# Designing an antibody Fv against ribosomal protein bS6

The starting design was an antibody Fv placed against the strands of bS6, a protein of the bacterial small ribosomal subunit.

Target: MRQYELMCILNPDLEESRIDEIVNRFQEIVRNNGGEVQGVDKWGKKRLAYPIKRFHDGYYVVMNFTGNNELLKELDRIAKITEENLRHIIVRRD

Starting design: VH: QVQLKQSGPGLVQPGGSLSITCTVSGFSLTSYGVHWVRQSPGKGLEWLGVILSNLLTDYNTPFTSRLSINKDNSKSQVFFKMNSLQSNDTAIYYCARNGLSDTNVIKYWGQGTLVTVSA VL: DIQMTQSPVILSVSPGERVSFSCRASQSISNKLHWYQQRTNGSPRLLIKYATTLESGIPSRFSGSGSGTDFTLSINSVESEDIADYYCQQSYFMPRTFGAGTKLELK

Co-folded model of the target and the binder:
């Protein structure tokens, strides 16, 4: 088990409840695949340095978690197919 | 008990540099972000930036060229450094911790550090 | 940046009176508005988060209301310990921004 960080840039026009649903889904993927969620930071809206999918702003969320390679593959797969997710990166932190 | 203790007051000459150490207790820097806010007669309370639990930083745009925030998790210390100070940088500088999983809310504040930039 | 406008600059009231502090945002910030109290020589103290949620340990005489652009902090019966400056802060959009404050004083 290693320490990782997911940073997402979500559609800035989402209702807070929808943001919470997306974040909870990512947390459930971590837990259901043997990981542990260590923290979630809803950073909020920020102007993007350059547009992503024609959005000039993005809603930033950071999740710190533990996991293995199979968990990362599943989390990455779900993040990629999440329509509201404009961009994400998973980085190892240990 | 959550505490943020800041290094003492500073006197800086124009063009000089400011360094403030924020020493935290009652929580881990690996779990919470630390914000920096200053308060001056001219601009009131002004958010300067944040260092998150994961070392990502975000600086308020006017300060990006002269502000650096770093930390040492093992020493429970956050380091604020700002260069090229002028008289309008005279202010009380605060470090402050956000809420659990919530960088929207700035909950616990240090005692503040008075910084005077004398002409 | 989102500008936060607080009014009035100074509120002068007698003990026991109801008082309200106004905060207006330059654009809609949903409920991402937080209220702080700052006593003389003190650090800011969080009173209300997300427009209406009273922070733990804050007396029930404090309340908050509003959403969108117009927000109100109320004290339903002012006590002498409430003499302070009051600030609103938005977290809807980076950077975080504060209002200029309203000073509460006793007559």

All structures here were modeled, and every binding effect is a prediction rather than a measurement. Numbering runs sequentially along each chain. Binder residues are marked VH or VL, and unmarked residues belong to the target.

At the start, CDR-H2 lay over Glu5, Met7 and Trp43, with VH Asp58 forming a salt bridge to Lys46. CDR-H3 hydrogen-bonded to the backbone of Lys42, and CDR-L3 ran along Trp43 to Lys46. VL Lys32 paired with Glu16 on a helix.

Trial 1. The replacements were VH Asn54 to Val and VH Leu56 to Arg. The asparagine had hydrogen-bonded to Glu5, and the leucine had rested on Met7. The modeled complex suggested much tighter binding, and this variant became the running best. In a shifted pose, VH Val54 packed on Val62 and Asn64 and bonded to Asp41 through its backbone. VH Arg56 formed a salt bridge with Glu5 and lay across Met7, Trp43 and Val62, though near the like-charged Arg93. Together they probably suited a hydrophobic patch with an acidic edge.

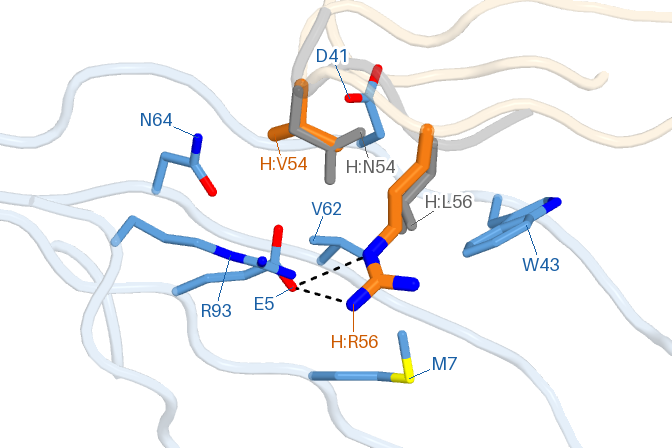
VH Asn54 to Val and VH Leu56 to Arg near Glu5, Met7 and Val62, with the old binder laid onto the new pose, old side chains gray, new ones orange and target residues blue. Each close-up shows one of several predicted models, with close polar atoms joined by dashes; the description keeps to bonds found in a majority of the models.

Trial 2. The binder was changed by VH Ser101 to Glu, VL Tyr50 to Thr and VL Tyr92 to His. The serine had bonded to the backbone at Val40 and Lys42, VL Tyr50 had no regular partner, and VL Tyr92 had packed on and hydrogen-bonded to Lys45. A large predicted impairment followed, and the set was dropped. No reliable pose emerged, so the cause could not be located.

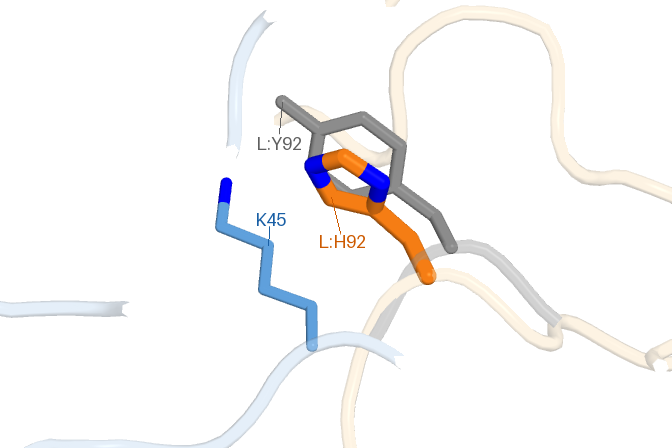
VL Tyr92 to His beside Lys45.

Trial 3. VH Asn104, which had grazed Glu16 and Tyr59, went to Gly, and VL Tyr92, the partner of Lys45, went to Phe. As a result, predicted affinity fell, and neither was kept. The glycine made no lasting contact, and the phenylalanine only brushed Lys45. Losing the hydroxyl that bonded to the lysine may have contributed, as may a more flexible CDR-H3.

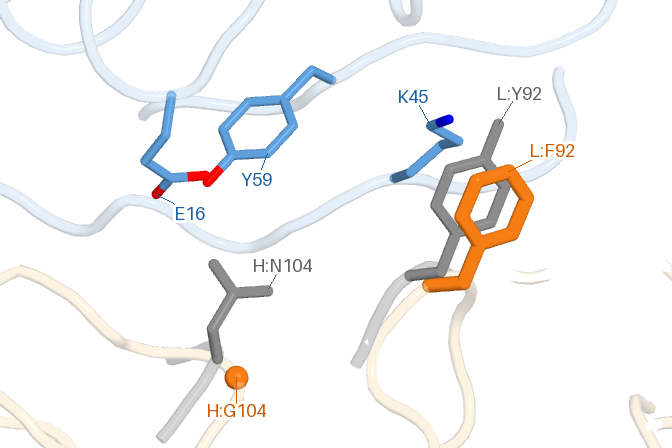
VL Tyr92 to Phe and VH Asn104 to Gly, with Lys45, Glu16 and Tyr59.

Trial 4. This trial combined VH Asp102 to Trp with VL Met94 to Tyr. The aspartate had touched Lys42 near the like-charged Glu16, while the methionine had packed on Lys46 and shared a backbone bond with Lys45. The pair was predicted to weaken binding greatly and was set aside. Both aromatics found contacts, the tryptophan at Lys42 and the tyrosine from Trp43 to Lys46, but VH Thr103 lost its bond to the Lys42 backbone. The added bulk may have disturbed the fit along the strand.

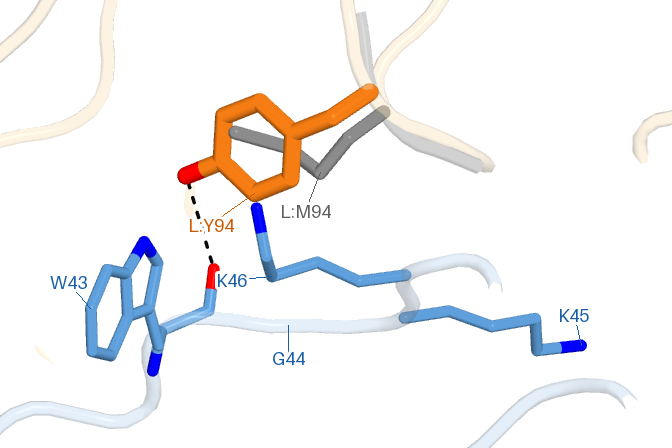
VL Met94 to Tyr beside Trp43, Gly44, Lys45 and Lys46.

Trial 5. VH Ser53 to Asp altered a residue hydrogen-bonded to Asp41, and VL Tyr92 to Asn altered the contact with Lys45. The predicted verdict was strongly unfavorable, so the running best stood. The variant could not be placed with confidence. Repulsion between the new carboxylate and Asp41 was plausible, although the two replacements were not separated.

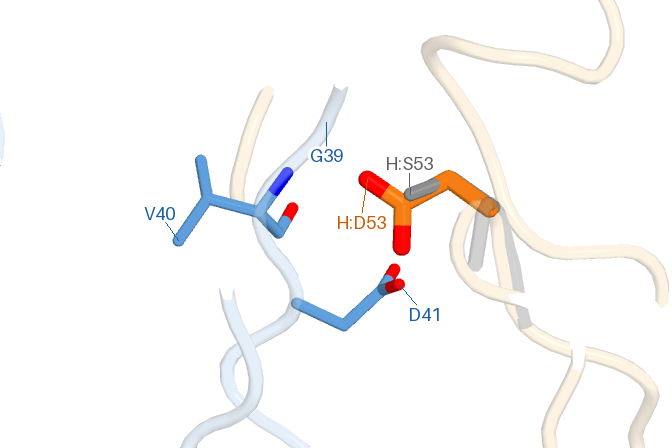
VH Ser53 to Asp near Val40 and Asp41, with the variant laid onto the earlier pose.

Trial 6. The replacements were VH Ser53 to His, VH Arg56 to Trp and VL Tyr92 to Gly, at residues that had engaged Asp41, Glu5 and Lys45, respectively. They were expected to weaken binding severely and were discarded. The model gave no dependable pose. Tryptophan could not have kept the Glu5 salt bridge, but any of the three might have been responsible.

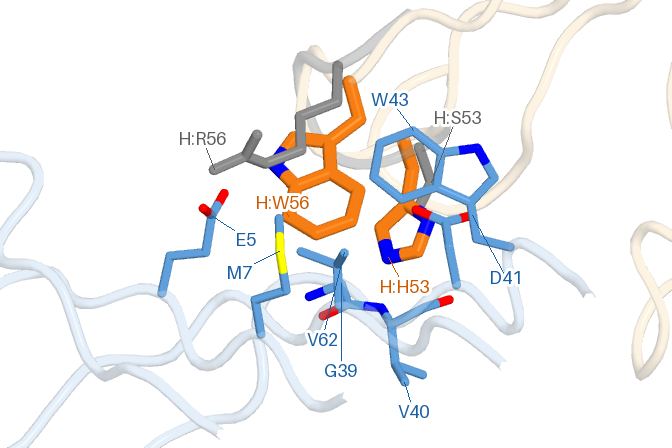
VH Ser53 to His and VH Arg56 to Trp near Asp41, Glu5 and Trp43, with the variant laid onto the earlier pose.

Trial 7. VH Val54 to Asn restored the original residue beside Val62 and Asn64. With it came VH Asp102 to Trp, at Lys42, and VL Tyr92 to Met, at Lys45. Modeling suggested far looser binding, and none was retained. With the pose uncertain, the loss of valine packing was only one possible explanation.

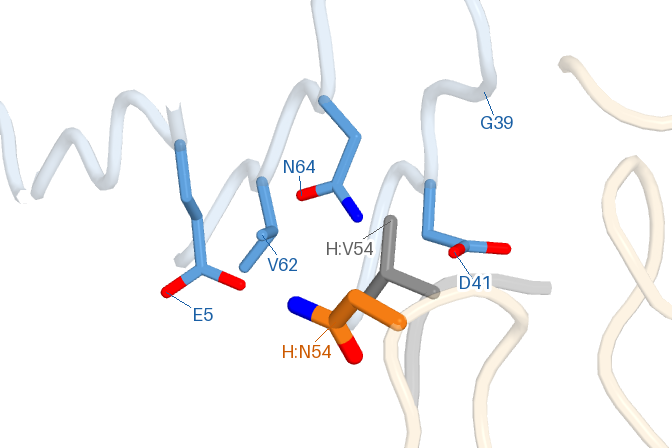
VH Val54 to Asn near Asp41, Val62 and Asn64, with the variant laid onto the earlier pose.

Trial 8. The sole replacement was VH Asp58 to Gln. The aspartate had formed a salt bridge with Lys46 while packing on and hydrogen-bonding to Trp43. A large impairment was predicted, leaving the running best in place. No credible pose remained. Glutamine is neutral and longer, so the site probably depended on the charge of aspartate, its short reach, or both.

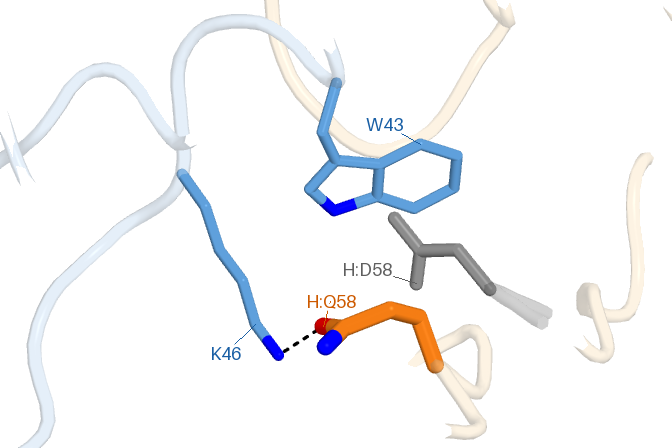
VH Asp58 to Gln beside Trp43 and Lys46.

Trial 9. VH Leu52, packed on Asp41 and Trp43, went to Arg, and VL Tyr50, then without a steady partner, went to Ile. Predicted affinity dropped sharply, and the pair was rejected. The binder found no well-defined position. Although arginine could in principle pair with Asp41, it may have fitted poorly in the space leucine had filled.

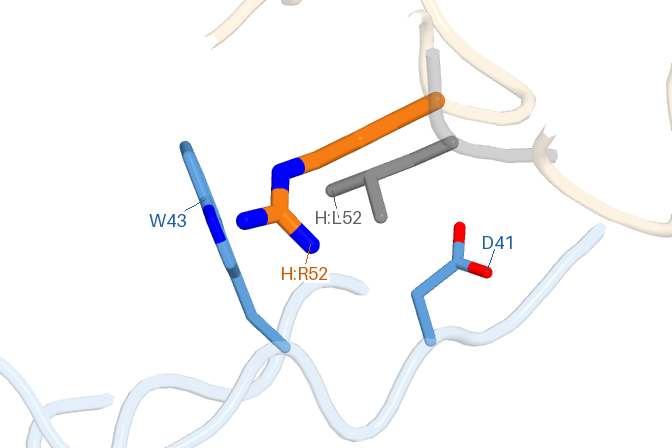
VH Leu52 to Arg near Asp41 and Trp43, with the variant laid onto the earlier pose.

Trial 10. VH Val54 to Tyr enlarged the residue that had packed on Val62 and Asn64 and bonded to Asp41. It was predicted to weaken binding, so valine stayed. The ring lay against Asn64 and Arg93, the Val62 contact disappeared, and both VH Ser53 and VH Tyr54 lacked the earlier backbone bonds to Asp41. Tyrosine was probably too large to let the loop sit closely.

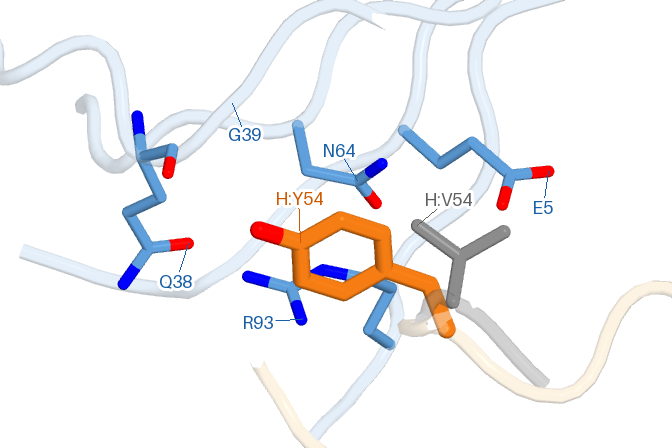
VH Val54 to Tyr near Asn64 and Arg93, with the old binder laid onto the new pose.

Trial 11. This trial joined VH Leu100 to Gln, VL Tyr92 to Asp and VL Phe93 to Leu. The leucine had no regular contact, the tyrosine had bonded to Lys45, and the phenylalanine had covered Lys45, Lys46, Arg47 and Asp57. The predicted verdict was favorable, and all three entered the running best. VL Asp92 formed a salt bridge with Lys45, VL Leu93 kept the packing on both lysines, and VH Gln100 stayed clear of the target. Charge pairing on this basic stretch was a likely contributor, though it was not tested alone.

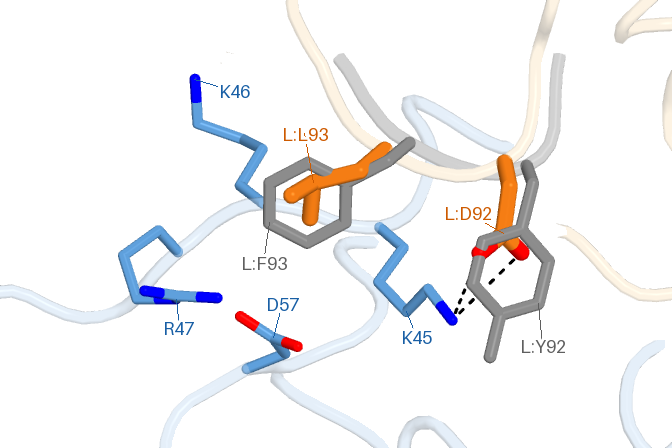
VL Phe93 to Leu and VL Tyr92 to Asp beside Lys45, Lys46, Arg47 and Asp57.

Trial 12. VH Leu55 to Gly removed a side chain that had no steady contact with the target. It was expected to improve binding and was carried forward. The glycine made no contact either, so the contacts offered no explanation. Its backbone freedom may have eased the CDR-H2 turn.

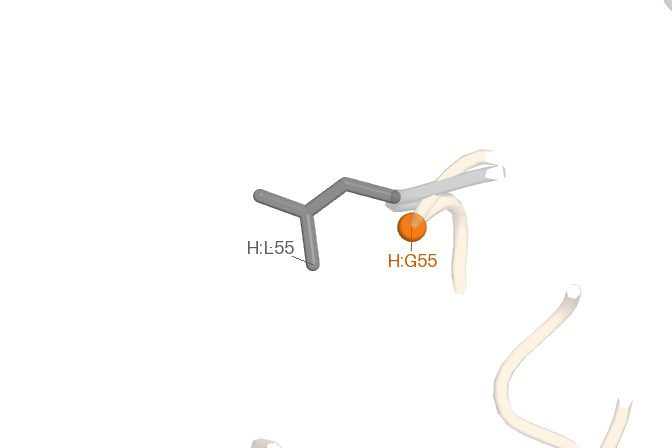
VH Leu55 to Gly, with no target residue close enough to draw.

Trial 13. VH Val54, by now packed on Gly39, Asp41, Val62 and Asn64, was changed to Ser. The modeled complex pointed to looser binding, and valine again remained. Serine made only glancing contacts and lost the backbone bond to Asp41. Taken with the tyrosine result, this suggested a site suited to a compact hydrophobic side chain.

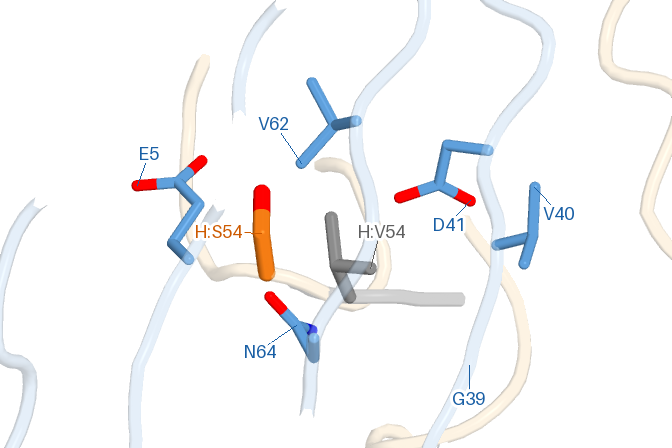
VH Val54 to Ser among Glu5, Asp41, Val62 and Asn64.

Trial 14. The binder was changed by VH Leu52 to Ile, at the contact with Asp41 and Trp43. A large predicted impairment followed, and leucine was retained. Isoleucine kept both contacts and added Val62, but VH Val54 lost its packing on Asp41 and VH Asp58 its hydrogen bond to Trp43. Branching nearer the backbone may have displaced these neighbors, making shape as important as hydrophobicity.

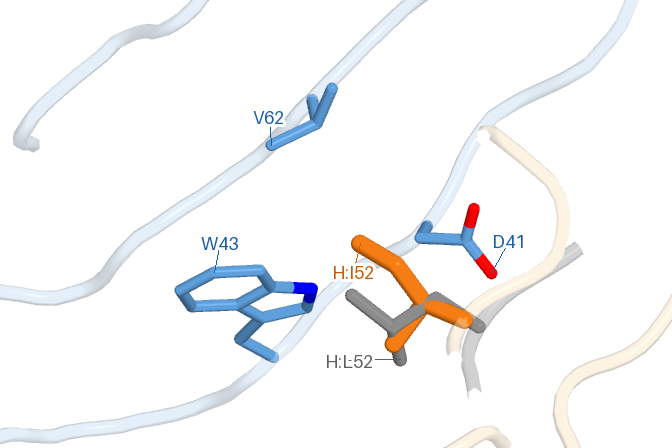
VH Leu52 to Ile beside Asp41, Trp43 and Val62.

Trial 15. VH Gly99, which had no lasting target contact, was changed to Glu. Predicted affinity rose, and the replacement joined the running best. The glutamate did not engage the target itself, but VH Ser101 packed on Val40, and both it and VH Thr103 gained backbone-to-backbone bonds with Lys42. The effect was probably indirect, through the conformation of CDR-H3.

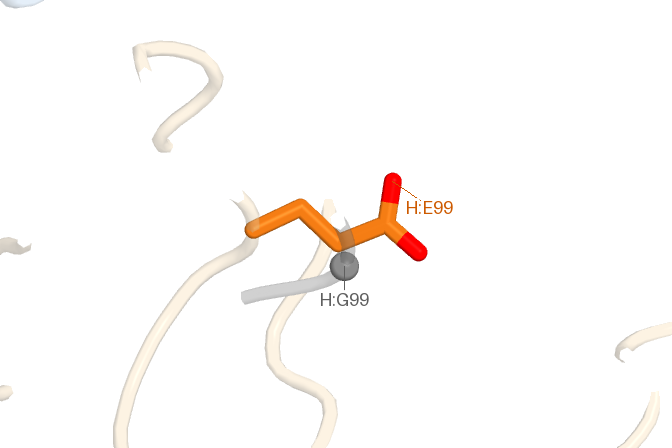
VH Gly99 to Glu, with no target residue close enough to draw.

Trial 16. The replacements were VL Tyr50 to Ala and VL Asp92 to Val. The tyrosine now rested on Glu16, and the aspartate paired with Lys45. Together they were predicted to weaken binding greatly and were not kept. Alanine lost the helix contact, valine scarcely reached Lys45, and the CDR-H3 contacts gained in trial 15 vanished. Weaker VL anchoring may have unsettled the neighboring loop.

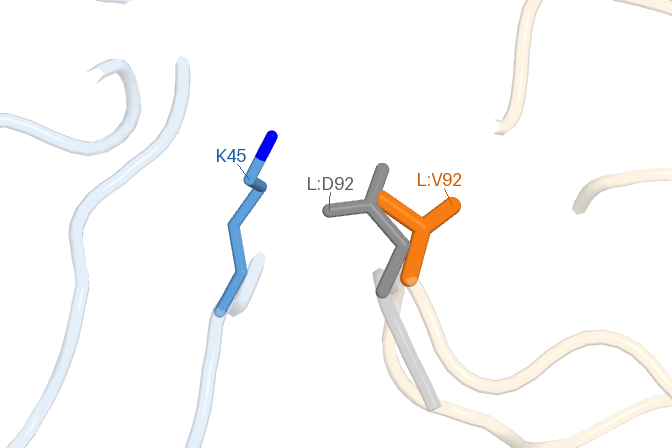
VL Asp92 to Val beside Lys45.

Trial 17. This trial combined VH Arg56 to Lys, VL Lys32 to Val and VL Arg96 to Ile. The old residues had formed salt bridges with Glu5 and Glu16 and a hydrogen bond to the Trp43 backbone, respectively. The predicted verdict was strongly unfavorable, and the running best was unchanged. No trustworthy pose was obtained. Lysine preserved the charge, but the two hydrophobic VL residues could not supply the former polar contacts, so the loss could not be assigned to one site.

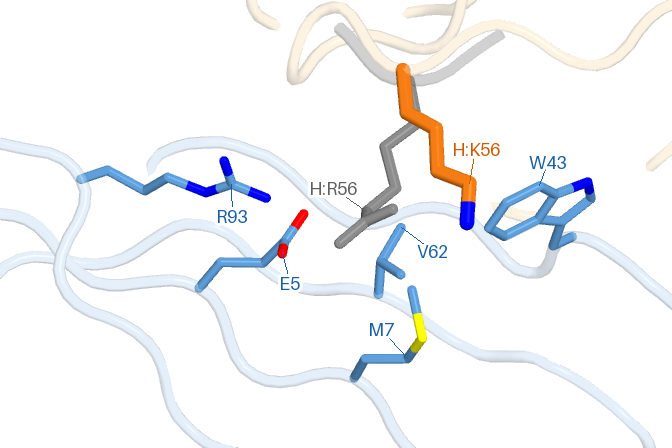
VH Arg56 to Lys near Glu5, Met7 and Trp43, with the variant laid onto the earlier pose.

The best design overall came from trial 15. It carried VH Val54, Gly55, Arg56, Glu99 and Gln100, together with VL Asp92 and Leu93. Its interface was modeled with confidence, and it was predicted to bind far better than the start.

Final design: VH: QVQLKQSGPGLVQPGGSLSITCTVSGFSLTSYGVHWVRQSPGKGLEWLGVILSVGRTDYNTPFTSRLSINKDNSKSQVFFKMNSLQSNDTAIYYCARNEQSDTNVIKYWGQGTLVTVSA VL: DIQMTQSPVILSVSPGERVSFSCRASQSISNKLHWYQQRTNGSPRLLIKYATTLESGIPSRFSGSGSGTDFTLSINSVESEDIADYYCQQSDLMPRTFGAGTKLELK

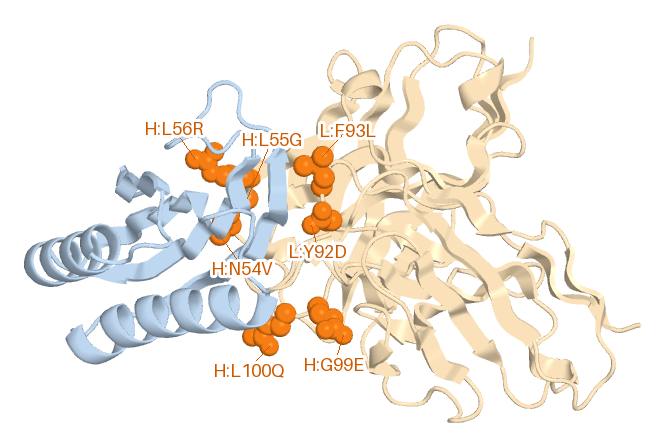
The whole final complex, with the target pale blue, the binder pale orange and side chains that differ from the start shown as orange spheres.

For this target, the predictions favored a close fit along the strand from Asp41 to Lys46. CDR-H2 carried much of the interface, with VH Leu52 on Trp43, a small hydrogen-bonding VH Ser53 at Asp41, a compact hydrophobic VH Val54 on Val62, VH Arg56 reaching across Met7 to Glu5, and an acidic VH Asp58 at Lys46. VH Ser101, VH Thr103, VL Met94 and VL Arg96 bonded to the strand's backbone, while VL Asp92 and VL Lys32 supplied opposite charges to Lys45 and Glu16. Away from direct contact, VH Gly55 and VH Glu99 were each favored, perhaps for loop shape.

The clearest things to avoid, each predicted from a single replacement, were isoleucine at VH 52, a much larger or a small polar residue at VH 54, and neutral glutamine at VH 58. Bulky aromatics at VH 102 and VL 94, and removal of the polar group facing Lys45, were disfavored only in combination with other replacements and so remained less certain.